How does a binder grip a surface made largely of small nonpolar side chains and prolines, with charges around its edge? Such a patch offers few hydrogen-bonding groups, so the binder must match its shape while accommodating the polar rim. Here the surface belongs to a DUF3630 family protein from Thalassotalea, possibly a single domain of it, and the binder is a nanobody. All structures and binding changes described here are computational predictions, not experimental observations.

Target: MKLTQINSHTVRLDLANQWDQEQALSLSQEILGKLGEHQVIETIAGADRFDCRFRFAEQDFVLHFEHYSESCWIEADDEFNELGIAPLLPVLIKR

Starting nanobody: QVQLQESGGGLVQPGGSLRLSCAASGTISSLNVMGWYRQAPGKERELVASIIRKKYTYYAESVEGRFTISRDNVKNTLYLQMNSLKPEDTAMYYCRDFRSNSWGQGTQVTVSS

In silico complex, binder last:
């Protein structure tokens, strides 16, 4: 898995293998498992999208999957999150 | 603009200890996500430890239990306490601020008998 930071609030995840919509839940659990302690707040599944809102280190984020573009990315979830995506970078960039 | 300067490296025998320091200067109002990386000759730079604010820490498996990351907000200094050092810990050690993506110049740690 490779990370590309798009801006202060968004990081794109380039997954090693192609994936389909049915795999989004299991992939989300694998990705969030890398964080250690976290809390899943909400999961929204659609035909072509899968979104998982979670809390890590007292900050909220959303993990997004979009099947049409084969995209996976995480956004910092609120306008008051002054840290942006930075808290995730150390734990997701383990290699 | 954040400027980072590492210090505290040196030559130690196996089983010894060192404490690395990373002094931050410049526009430092939010050094809340920081870490230590290391790079051994011929290897890629790897994350060793990180800290969010003063509370959430991460350690690479190879150093867990031996290294402790900490932070002094009054001095704006990040620390890495390294105990029970092994030859495998020999590397250039770098401090990073994740928000500004700023790096220090590095400090050499050499562990040899």

Numbering runs sequentially along each chain, not by an antibody scheme. Initially, the nanobody's V33, L47, S50, I52 and F98 gather around a helical stretch of the target that includes P87 and P90. Each variant is made from, and compared with, the working design, the best one so far.

## Variant 1: positions 32 and 98

Changing N to H at position 32 and F to L at position 98 is predicted to be damaging. Beforehand, N32 in CDR1 rests against target L83, and F98 in CDR3 covers target L89 and P90. The variant cannot be placed reliably on the target. Leucine may cover less than the ring does, but either substitution could be responsible.

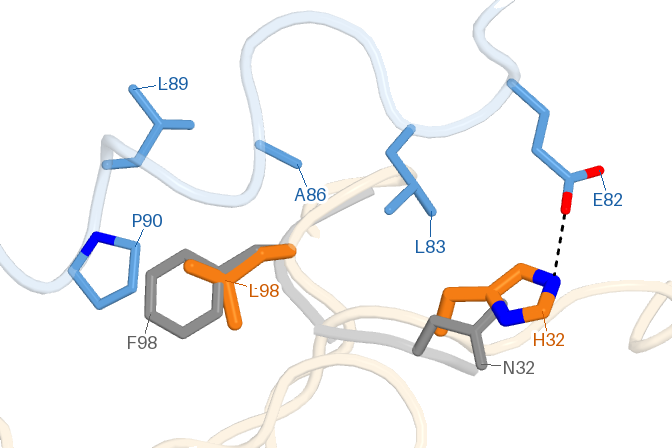
N to H at position 32 and F to L at position 98 near target L83, L89 and P90, with old side chains gray, new ones orange and target residues blue. These views use one predicted model apiece and draw its polar contacts as dashes; a bond that most other predictions lack is treated as absent in the text.

## Variant 2: positions 50 and 56

Two CDR2 substitutions, S to N at position 50 and Y to H at position 56, are together predicted to be damaging. S50 sits against target P90, while Y56 lies along target A57 and E58 and hydrogen-bonds to E58. No dependable binding mode remains. Asparagine might crowd the proline, or the shorter histidine might miss the glutamate.

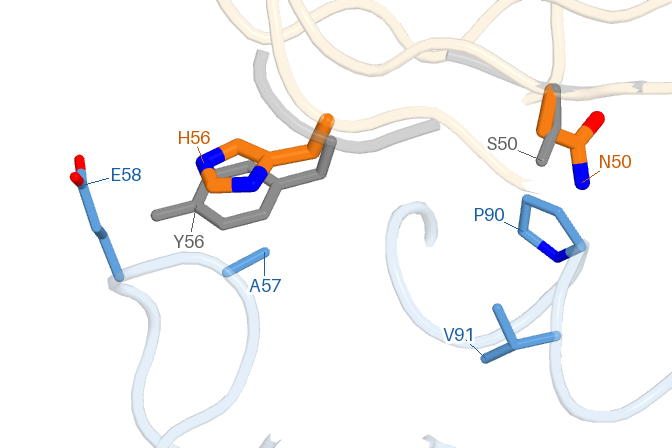
S to N at position 50 and Y to H at position 56, overlaid on the earlier pose near target A57, E58 and P90.

## Variant 3: positions 52 and 96

With I to Y at position 52 and R to F at position 96, the change is predicted to be damaging. I52 nestles among target F56, A57 and P87, whereas R96 has no consistent partner on the target. The variant's placement is uncertain. Tyrosine may fit that niche poorly, though an indirect effect through CDR3 is also possible.

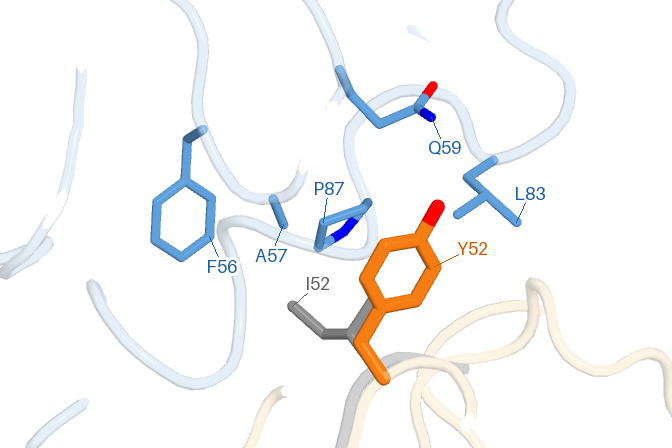
I to Y at position 52, overlaid on the earlier pose near target F56, A57 and P87.

## Variant 4: positions 52 and 58

Pairing I to T at position 52 with Y to E at position 58 is predicted to be damaging. Threonine brings a hydroxyl to the nonpolar niche, and glutamate replaces a ring that leans on target V91 and K94. A salt bridge to that lysine looks plausible on paper, but no reliable complex emerges to support one.

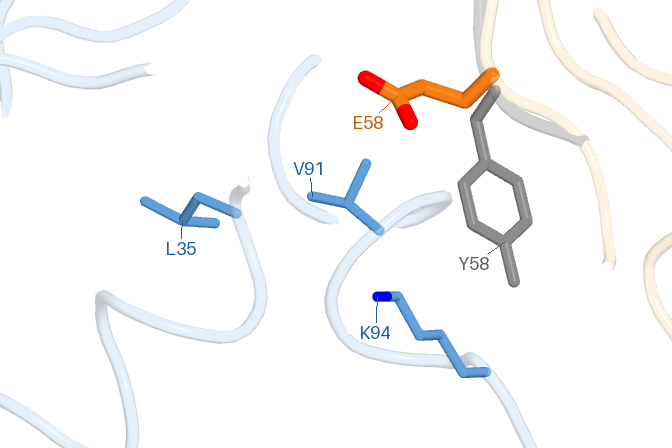
Y to E at position 58, overlaid on the earlier pose near target L35, V91 and K94.

## Variant 5: positions 52 and 99

The combination of I to M at position 52 and R to G at position 99 is predicted to be damaging. R99 hydrogen-bonds to the backbone of target E82 and touches L83, which a glycine cannot reproduce with no side chain. Methionine keeps position 52 nonpolar but is unbranched and flexible. The new contacts are unresolved, although three setbacks involving I52 suggest that its shape matters.

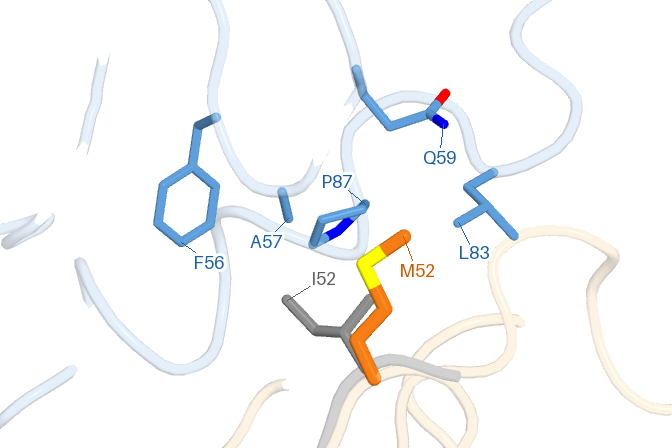
I to M at position 52, overlaid on the earlier pose near target F56, A57 and P87.

## Variant 6: positions 50 and 99

Substituting S to M at position 50 and R to I at position 99 is predicted to be damaging. Isoleucine cannot make the arginine's hydrogen bond to target E82, and methionine adds bulk beside target P90. Again the complex is poorly defined. Both larger replacements for S50 fare badly, hinting at limited room, though neither comes alone.

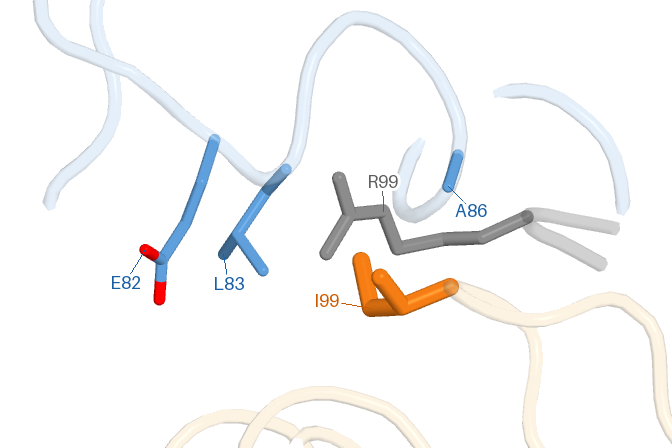
R to I at position 99 near target E82, L83 and A86.

## Variant 7: position 100

S to T at position 100 is predicted to be advantageous, and this variant becomes the working design. Neither side chain holds a steady contact with the target. Elsewhere, I52 loses touch with target A57, and R99 loses its hydrogen bond to target E82. The contacts do not explain the gain; the added methyl group may influence the shape of CDR3.

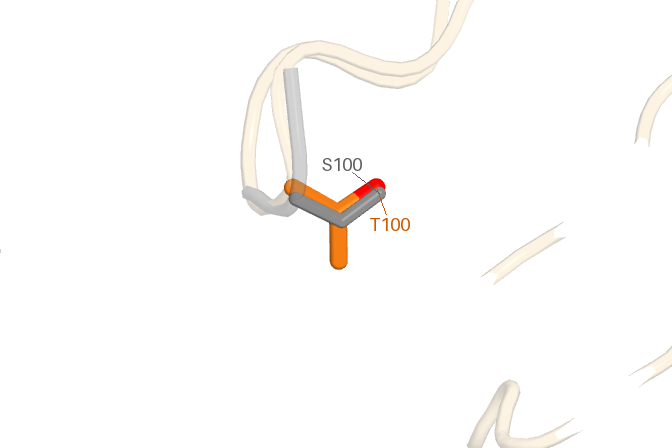
S to T at position 100, with no target residue near enough to draw.

## Variant 8: positions 29 and 58

Together, S to Y at position 29 and Y to R at position 58 are predicted to be tolerated, with essentially no change. Position 29 stays out of the interface. Y58, now resting on target F56 and V91, gives way to an arginine that keeps the V91 contact and hydrogen-bonds to the backbone of target K34 and L35. Polar contact may simply offset lost aromatic contact. The working design is unchanged.

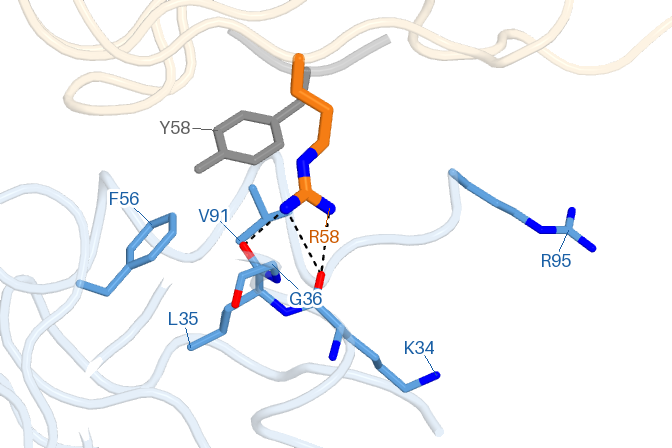
Y to R at position 58 near target K34, L35, F56 and V91.

## Variant 9: positions 58 and 99

Changing Y to N at position 58 and R to V at position 99 is predicted to be advantageous, and both substitutions carry forward. N58 trades the ring's contacts with target F56 and V91 for contact and a hydrogen bond with target K94, which also bonds to the backbone of nanobody Y59. R99, by now only grazing target E82, L83 and A86, becomes a valine seated against A86.

Either change could supply the gain. Isoleucine at 99 resembles valine, but it came with a different partner and while R99 still made its hydrogen bond.

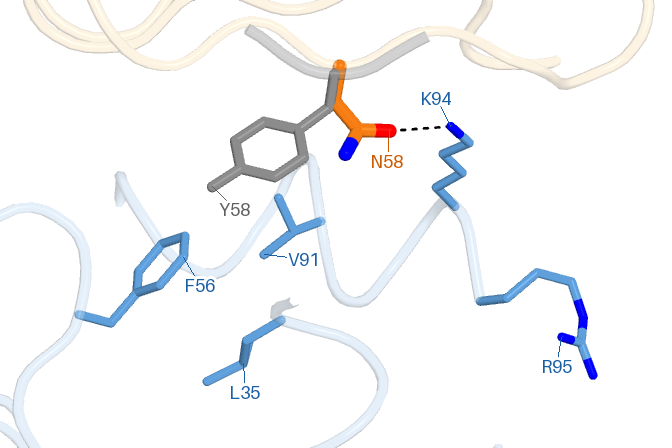
Y to N at position 58 near target F56, V91 and K94.

## Variant 10: positions 28 and 32

In CDR1, I to G at position 28 with N to Q at position 32 is predicted to be advantageous, and both join the working design. Position 28 has no steady target contact before or after, Q32 meets target L83 as N32 did, and N58 loses its hydrogen bond to target K94. The contacts leave the gain unexplained. Glycine may relax the loop, or the longer glutamine may sit better against the leucine.

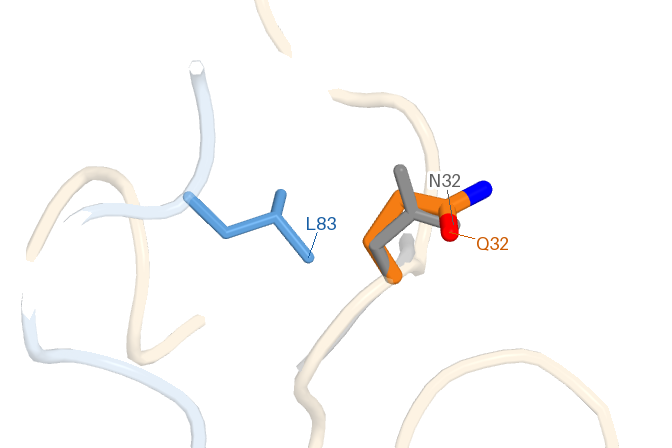
N to Q at position 32 beside target L83.

## Variant 11: positions 33 and 98

V to L at position 33 plus F to L at position 98 is predicted to be severely damaging. V33 fits against target A86, P87 and P90, and F98 covers L89 and P90. The variant has no trustworthy docking arrangement. Rigid prolines adapt little, so reshaping two of their neighbors plausibly spoils the fit.

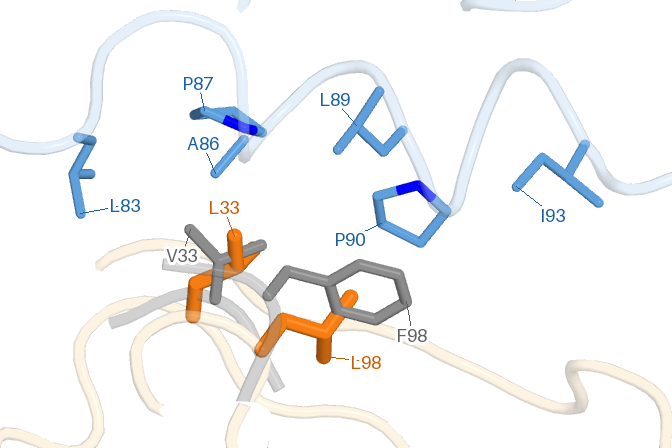
V to L at position 33 and F to L at position 98 near target A86, P87, L89 and P90.

## Variant 12: position 53

On its own, R to W at position 53 is predicted to be damaging. In the working design, R53 hydrogen-bonds to target Q59 and the backbone of A57. Tryptophan spreads over target A57, E58, Q59 and L83 without those bonds, while N58 regains contact with target V91 and K94, including its hydrogen bond. Broader contact apparently does not replace the arginine's bonds at this polar loop.

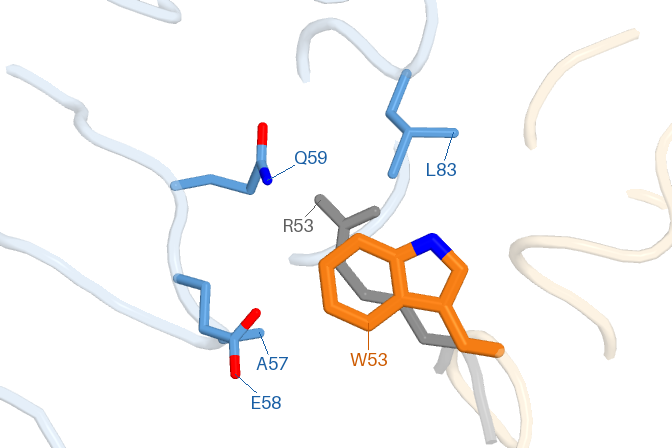
R to W at position 53 near target A57, E58, Q59 and L83.

## Variant 13: positions 53 and 98

Introducing R to Y at position 53 and F to Y at position 98 is predicted to be severely damaging. Y53 loses the bonds to target A57 and Q59 and finds no lasting replacement, although I52 regains A57. Y98 still covers target L89 and P90. Losing R53 probably contributes, and a hydroxyl beside the nonpolar patch may add to the cost.

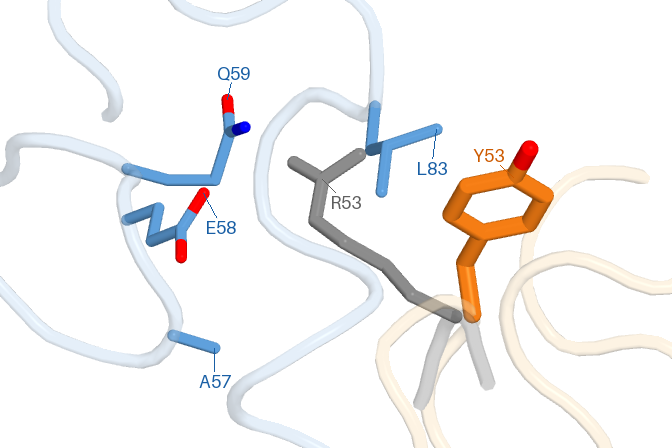
R to Y at position 53 near target A57, E58, Q59 and L83.

## Variant 14: positions 59 and 98

The pair Y to Q at position 59 and F to W at position 98 is predicted to be damaging. Neither residue at nanobody position 59 engages the target steadily, and W98 touches target L89 and P90 just as F98 does. The contacts offer no clear cause, though the larger ring may fit less well.

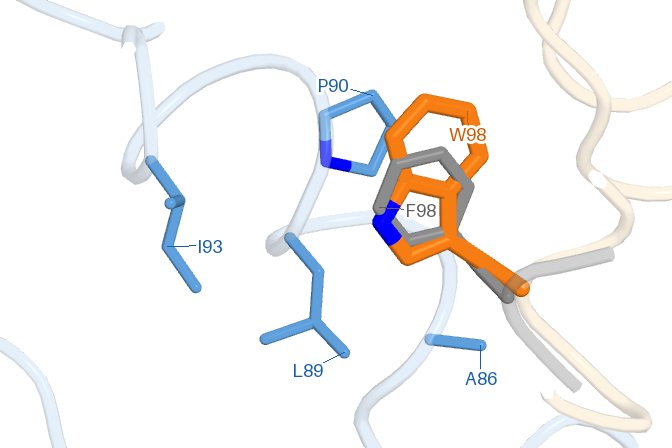
F to W at position 98 near target A86, L89, P90 and I93.

## Variant 15: position 59

Y to E at position 59 is predicted to be tolerated, making little difference, and is not kept. Where tyrosine has no steady contact, glutamate just brushes target K94, and V99 recovers its contact with target A86. The opposite charges may meet too fleetingly to help.

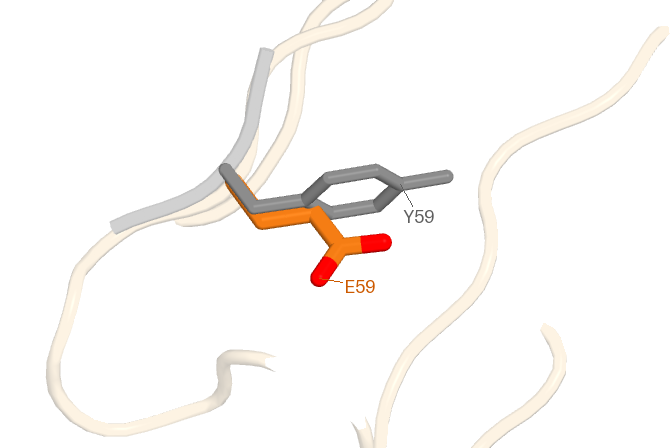
Y to E at position 59, with no target residue close enough to show.

## Variant 16: positions 33 and 98

Combining V to P at position 33 with F to L at position 98 is predicted to be severely damaging. The original residues span target A86, P87, L89 and P90, and without them the complex cannot be modelled convincingly. Proline removes a backbone NH and may distort CDR1. Leucine at 98 recurs in these setbacks, but never alone.

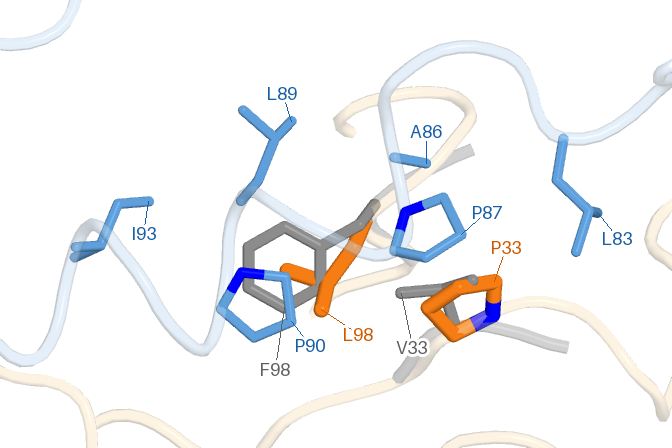
V to P at position 33 and F to L at position 98, overlaid on the earlier pose near target A86, P87, L89 and P90.

## Variant 17: position 59

Y to F at position 59 is predicted to be tolerated, with no appreciable change, so the working design stands. Neither ring makes steady target contact. Since this position accepts both glutamate and phenylalanine, tryptophan at 98 becomes the likelier cause of the setback in variant 14.

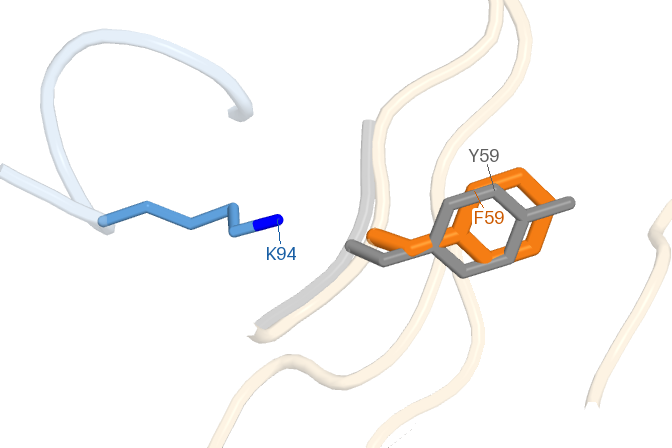
Y to F at position 59 near target K94.

## What the target wants

The best design overall is variant 10, which carries G28, Q32, N58, V99 and T100. It is predicted to be far better than the start, with moderate confidence in the modelled interface.

Final nanobody: QVQLQESGGGLVQPGGSLRLSCAASGTGSSLQVMGWYRQAPGKERELVASIIRKKYTNYAESVEGRFTISRDNVKNTLYLQMNSLKPEDTAMYYCRDFVTNSWGQGTQVTVSS

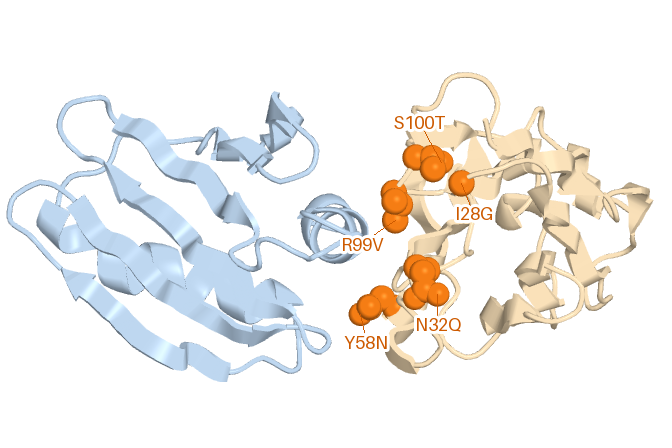
The final complex, with the target pale blue, the nanobody pale orange and side chains that differ from the start as orange spheres.

The predictions favor a close, mostly nonpolar fit around target P87 and P90: compact branched side chains at nanobody V33 and I52, a small one at S50, framework L47 alongside, and a plain aromatic ring at F98 over target L89 and P90. Every variant that alters position 33, 50, 52 or 98 fares worse, although all contain two substitutions, which leaves individual blame uncertain.

At the rim, the predictions favor hydrogen-bond donors, with R53 reaching target A57 and Q59 and Y56 reaching target E58, while Q32 rests against target L83. Nanobody positions 58 and 59 allow more variety, and the gains come from changes at or beyond the edge of the interface. The changes to avoid are an aromatic ring in place of R53 and any reshaping of the side chains that cradle the prolines.